A leucine on a helix, with an aspartate one turn away, marks a largely hydrophobic patch on a bacterial BolA family transcriptional regulator, the target of this nanobody.

Target sequence: MTEHKTQLSRASRIETQLRELFSPVHFVLTDQSSQHAGHAGARPGGETHYHLSMHAAAFQGLSRVARQRLVYDALREEFDTGLHALTLDLKEAAGA

Starting nanobody: QVQLQESGGGLVQAGGSLRLSCAASEHISRIRTVGWFRQAPGKEREFVAAIFVRIGTTYYADSVKGRFTISRDNAKRTQYLQMSSLKPEDTAVYYCAAQKRYQPPMTVSQVAYWGQGTQVTVSS

Predicted complex (target, then binder):
């Protein structure tokens, strides 16, 4: 395979982008790709299935659907390049 | 090169109204929040209002809440600030702003694109 200087995995790109966009007070991204190896949508090398738990102030006052839309819109390029499934647990920041 | 251009500023009597407009010269990739700041003489630039581009949620500084309304026409890439019940303390240069974050209120350091500013003067 031709080697290049990019070092970022999909998980790293997602975390970097979402932390910049939302400044979350809680962020956990779990790669679930190994649980889907050999199934439709799986790829060699994984990086296809994730679960995200994220708490951010921007979610205050937003419906669950609106919160999801912000995240899905932010990650459109990842879906275009192989992210197959992303499940979400999105909450506002607790207390202030 | 992306440019933001304000219009609609001017001189108005206290209690009056003005509508500011701000248009982008071209589509700006990944803009998430647009809004307005203002700067009065001798003061720091301060947040006025913002709107999330994708879902239309609005945010206001306390000093303008109930008097100013922000809106956006995404097809025209234009945001508007309707200012009503204007007071002399609203006198400032008003700057259009766009950022790539969902962080209310907007902060000066997070703004990616600024307009050149338009003067609003409210006479007593």
């Amino acid at each position: 395979m031709t080697e290049h200087k990019t070092q970022l995995s999909r998980a790293s790109r997602i975390e970097t982008q979402l932390r910049e966009l939302f400044s979350p007070v809680h962020f956990v991204l779990t790669d679930q790709s190994s649980q889907h190896a050999g199934h439709a949508g799986a790829r060699p090398g994984g990086e296809t299935h994730y679960h995200l738990s994220m708490h951010a102030a921007a979610f205050q006052g937003l419906s669950r659907v609106a919160r999801q839309r912000l995240v899905y819109d932010a990650l459109r390029e990842e879906f275009d390049t192989g992210l197959h499934a992303l499940t979400l647990d999105l909450k506002e920041a607790a207390g202030a | 090169q992306v440019q933001l251009q304000e219009s609609g500023g001017g001189l108005v009597q206290a209690g009056g109204s003005l509508r500011l407009s701000c248009a982008a010269s071209e589509h700006i990739s990944r803009i998430r929040t647009v809004g307005w700041f203002r700067q009065a003489p001798g003061k720091e630039r301060e947040f006025v209002a913002a709107i999330f581009v994708r879902i239309g949620t609005t945010y206001y500084a306390d000093s303008v809440k109930g008097r100013f309304t922000i809106s956006r026409d995404n097809a025209k890439r234009t945001q508007y600030l309707q200012m009503s019940s204007l007071k002399p303390e609203d006198t400032a240069v008003y700057y259009c702003a766009a950022q790539k974050r969902y962080q209310p209120p907007m902060t000066v350091s997070q703004v990616a694109y600024w307009g050149q500013g338009t003067q609003v003067t409210v006479s007593s």

Every structure and binding outcome here is computed, not measured. Numbering runs sequentially along each chain, with no antibody scheme. Each mutant of the nanobody is compared with the baseline, the best design so far.

## Position 52

What does F52Y do in CDR2? Predicted affinity is higher, and the mutant becomes the baseline. F52 rests against the target's L70, while tyrosine also reaches L62 and hydrogen bonds to the A58 backbone, probably through its added hydroxyl. Elsewhere, the nanobody's Y59 gains a hydrogen bond to the target's Q60 backbone, and its R101 meets L21.

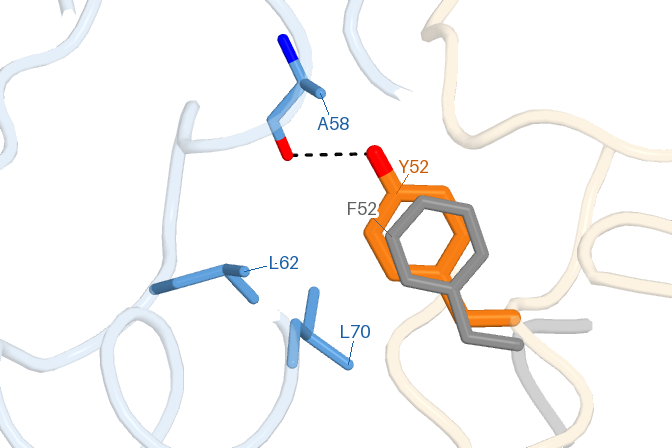
F52Y beside target A58, L62 and L70, with the old side chain gray, the new one orange and target residues blue. Throughout, dashed lines are the polar contacts of just the one model drawn; only those that persist from model to model count as bonds in the text.

## Positions 55 and 102

How do I55A and Y102P fare together? The mutant ranks far worse, with no reliable placement on the target. In the baseline, I55 covers target L62 and L70, while Y102 in CDR3 touches F22 and L70 and makes a backbone hydrogen bond with L21. Alanine removes bulk and proline lacks a backbone NH, so either could be responsible.

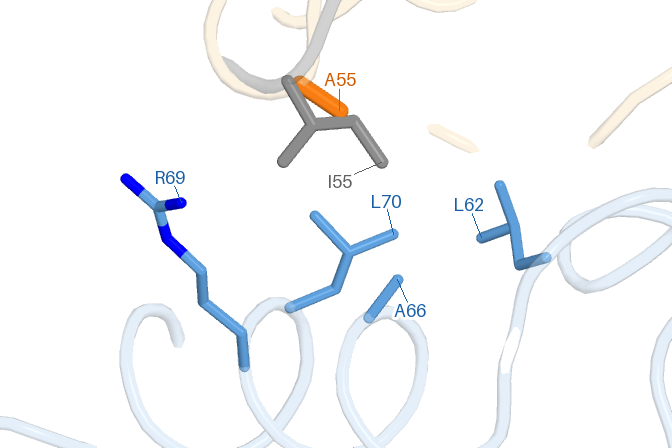
I55A, laid onto the baseline pose, with target L62, A66, R69 and L70.

## Position 59

What follows from Y59I in CDR2? The model finds binding much less likely. Isoleucine makes no lasting contact where tyrosine bonds to the target's Q60 backbone, and the nanobody's I55 loses touch with L62. A short, branched side chain may support this edge poorly.

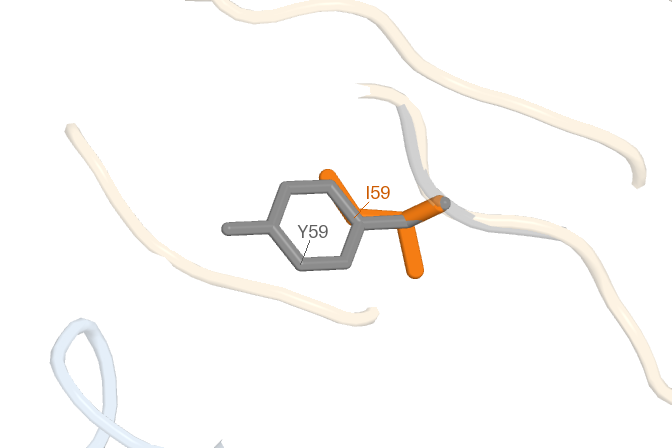
Y59I, with the old binder laid onto the new pose and no target residue close enough to draw.

## Position 102

What happens with Y102M alone? Predicted affinity is far lower, and the model cannot settle on a complex. Methionine is hydrophobic and could in principle keep the backbone bond to target L21, so the likely loss is the flat ring against F22 and L70.

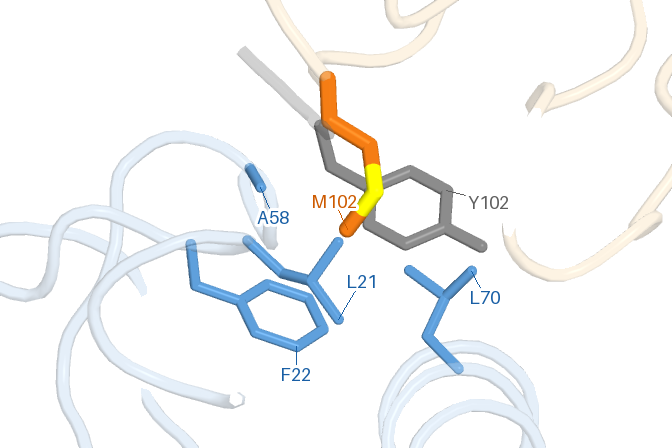
Y102M with target L21, F22, A58 and L70.

## Positions 32 and 101

Where do R32S and R101F lead? They are expected to reduce affinity sharply. In CDR1, serine gives up arginine's contact with target L21. In CDR3, F101 lies against E20 and L21 but cannot keep R101's hydrogen bond to S23. The nanobody's Q103 now bonds to S23 and its R54 leans on D73, apparently without compensating. Either mutation may carry the cost.

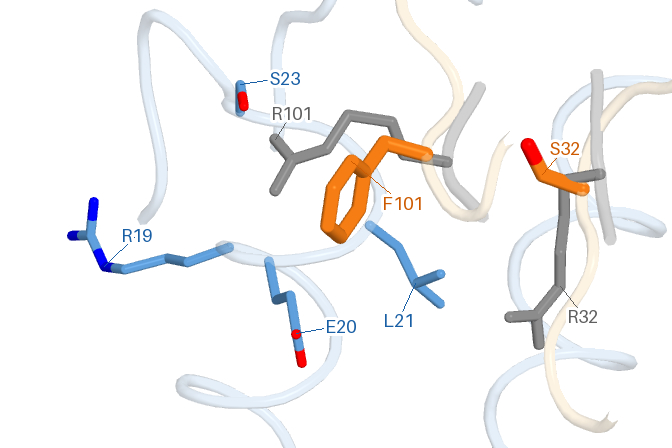
R101F and R32S with target R19, E20, L21 and S23.

## Positions 102 and 104

What is the effect of Y102F with P104W? This mutant ranks worse. F102 keeps tyrosine's contacts with target L21, F22 and L70. W104 trades proline's fit against A57 and A58 for packing and a hydrogen bond with Q60. That points toward losing the compact, rigid proline as the cost, though neither mutation is tested alone.

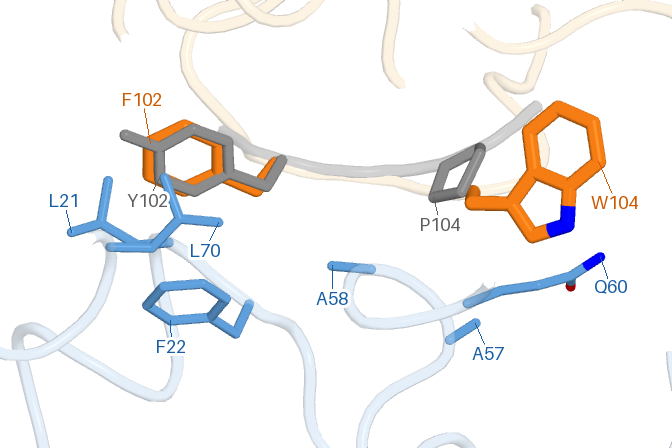
Y102F and P104W with target L21, F22, A57, A58, Q60 and L70.

## Positions 54, 100 and 102

How does the model treat R54V, K100S and Y102F? It makes binding far less likely and offers no dependable complex. Valine cannot form R54's salt bridge with target D73 and may fall short of L70, while K100 only grazes L21 to begin with. F102 keeps its contacts in the previous mutant, but the cause here remains unresolved.

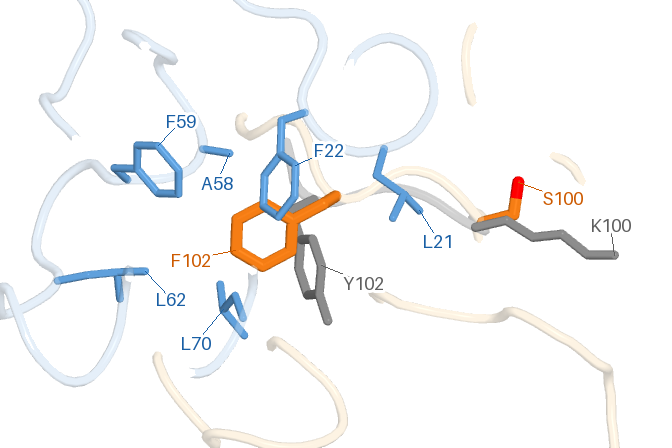
Y102F and K100S, laid onto the baseline pose, with target L21, F22, A58, L62 and L70.

## Positions 54 and 59

What comes of R54G and Y59W? Predicted affinity is about unchanged, and the baseline stays. Glycine abandons target L70 and the D73 salt bridge, and tryptophan merely brushes Q60 where tyrosine makes a hydrogen bond. Neither polar contact seems indispensable, unless the mutations offset each other. Given Y59I, a ring may be what matters at 59.

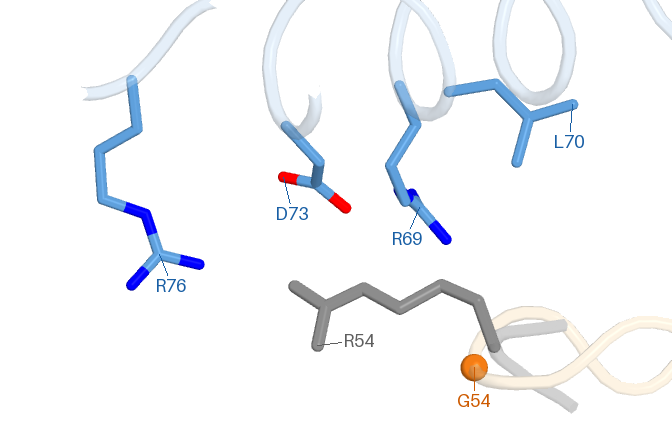
R54G with target R69, L70, D73 and R76.

## Positions 55, 57 and 59

What about I55Y, T57L and Y59K, all in CDR2? The mutant ranks much worse and has no trustworthy pose. In the baseline, I55 and T57 both touch target L62, and Y59 bonds to Q60. Larger side chains could crowd L62, and lysine removes the ring at 59, but these effects cannot be separated.

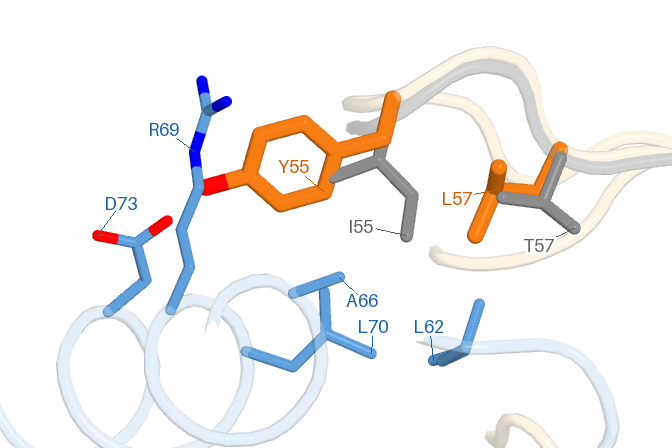
I55Y and T57L, laid onto the baseline pose, with target L62, A66, R69, L70 and D73.

## Positions 30, 52 and 101

How do R30H, Y52K and R101S perform? Predicted affinity falls steeply, leaving the binding position uncertain. R30 hardly reaches target E77, so the other two are likelier causes. Lysine brings a charge to where Y52 meets L62 and L70, and serine is probably too short to replace R101 at L21 and S23.

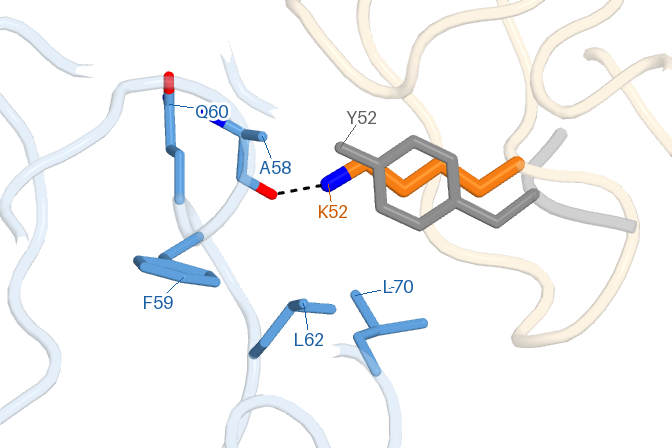
Y52K with target A58, F59, Q60, L62 and L70.

## Positions 54, 101 and 102

What results from R54N, R101V and Y102D? By the model, this mutant is much less likely to bind, and no convincing complex emerges. It removes the side chains that bond to target D73 and S23, and the ring against F22 and L70. A carboxylate on that hydrophobic surface is plausibly costly, though its share is unknown.

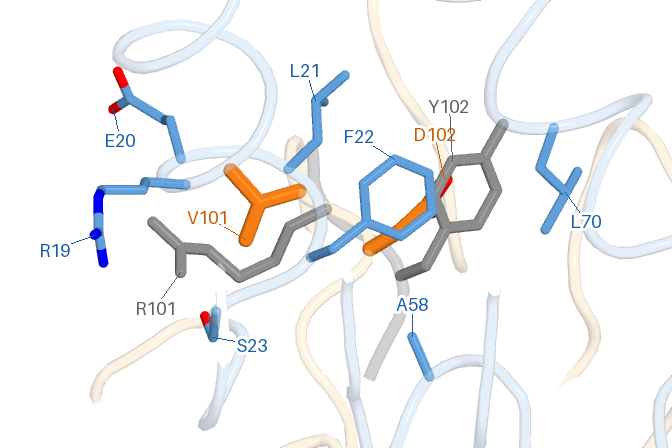
Y102D and R101V, laid onto the baseline pose, with target E20, L21, F22, S23 and L70.

## Positions 57 and 107

What do T57A and T107R bring? They are expected to enhance affinity, and both enter the baseline. Alanine only skims target L62, which threonine packs against, and neither residue at 107 in CDR3 holds a contact. The nanobody's R54 gains packing on D73, but the contacts do not clearly explain the result.

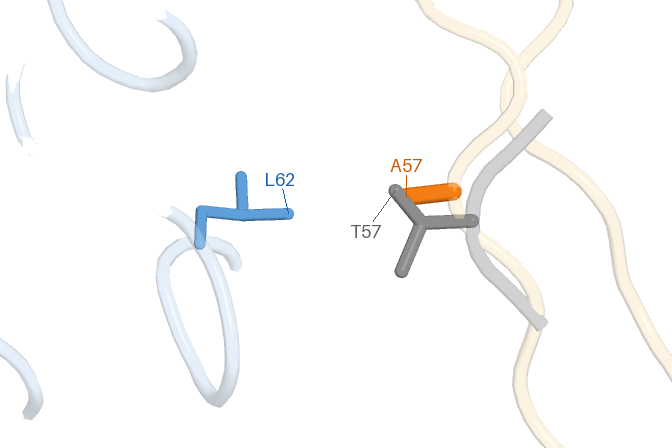
T57A beside target L62.

## Glutamate at 52

How does Y52E compare? It ranks far worse, and the model cannot place it with confidence. Glutamate puts a charge where the ring covers target L62 and L70, and ordinarily cannot donate a hydrogen bond to the A58 backbone.

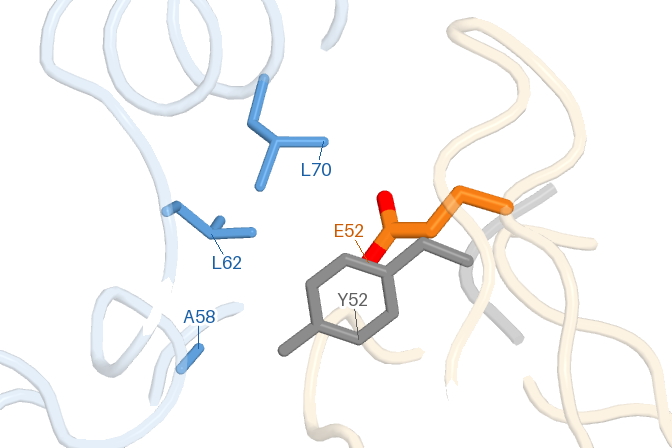
Y52E with target A58, L62 and L70.

## Methionine at 52

And Y52M? Predicted affinity is much lower. Methionine touches target A58, without tyrosine's hydrogen bond or its contacts with L62 and L70. The nanobody's Y59 also lets go of Q60, and R101 of L21 and S23, although Q103 picks up S23. The ring may therefore help position both loops.

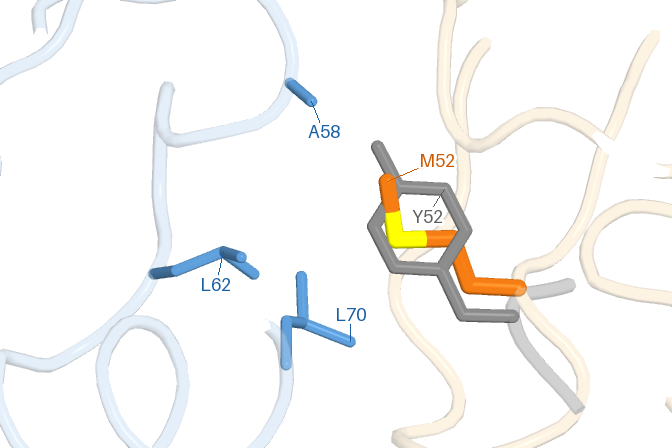
Y52M with target A58, L62 and L70.

## Valine at 52

What does Y52V change? Binding becomes far less likely in the model, with no well-defined pose. Valine is presumably too short to span target L62 and L70, and has no hydroxyl for A58. As with methionine, hydrophobicity alone seems insufficient.

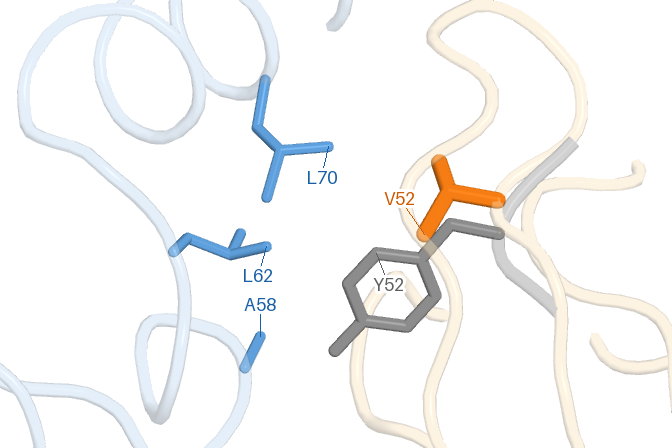
Y52V with target A58, L62 and L70.

## Positions 32, 54 and 55

How do R32Q, R54L and I55V turn out? The mutant ranks better, and all three are kept. Q32 preserves the contact with target L21. L54 packs against L70 and D73, giving up the salt bridge but also removing a positive charge near the target's R76. V55 retains R69 and L70 and exchanges L62 for A66. Better hydrophobic fit with less repulsion is plausible, though no single mutation can be credited.

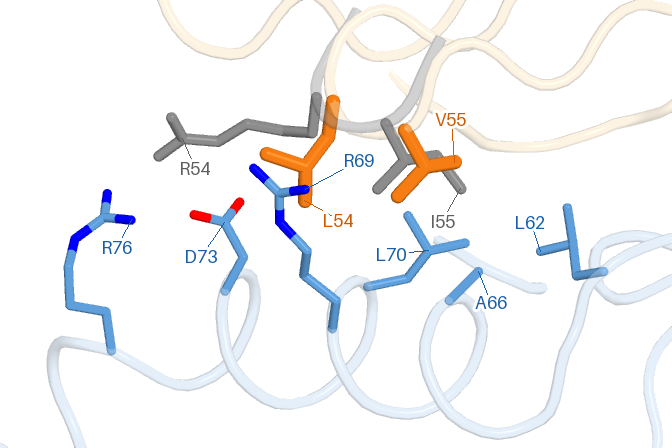
I55V and R54L with target L62, A66, R69, L70, D73 and R76.

## What the target wants

The best design overall carries R32Q, F52Y, R54L, I55V, T57A and T107R. It ranks far better than the start, with a confidently predicted interface.

Final nanobody: QVQLQESGGGLVQAGGSLRLSCAASEHISRIQTVGWFRQAPGKEREFVAAIYVLVGATYYADSVKGRFTISRDNAKRTQYLQMSSLKPEDTAVYYCAAQKRYQPPMRVSQVAYWGQGTQVTVSS

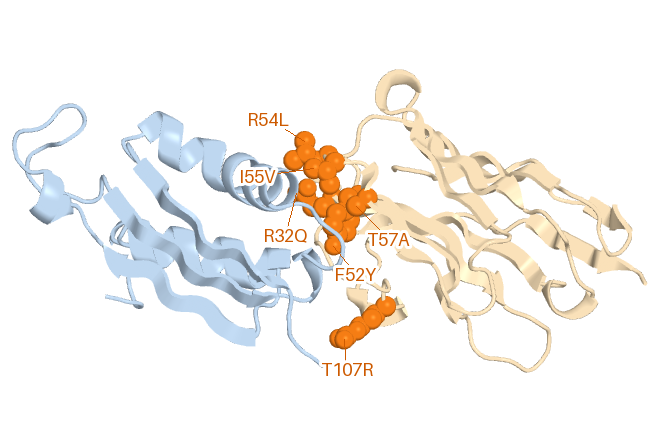
The final complex, with the target pale blue, the binder pale orange and side chains that differ from the start as orange spheres.

The predictions favor two aromatic anchors around the target's L70. Tyrosine is preferred at nanobody position 52, where it also covers L62 and bonds to the A58 backbone. A ring at 102 meets F22 while its backbone pairs with L21. Modest aliphatic residues, L54 and V55, suit the neighboring helix surface, and a salt bridge to D73 appears optional.

Around the edge, the model favors an aromatic residue at 59 by target Q60. More tentatively, it favors a small residue at 57, proline at 104 against A57 and A58, and long polar side chains at 32 and 101 beside L21. It disfavors charged or non-aromatic replacements at 52 and 102, isoleucine at 59, and possibly added bulk at 55, 57 and 104.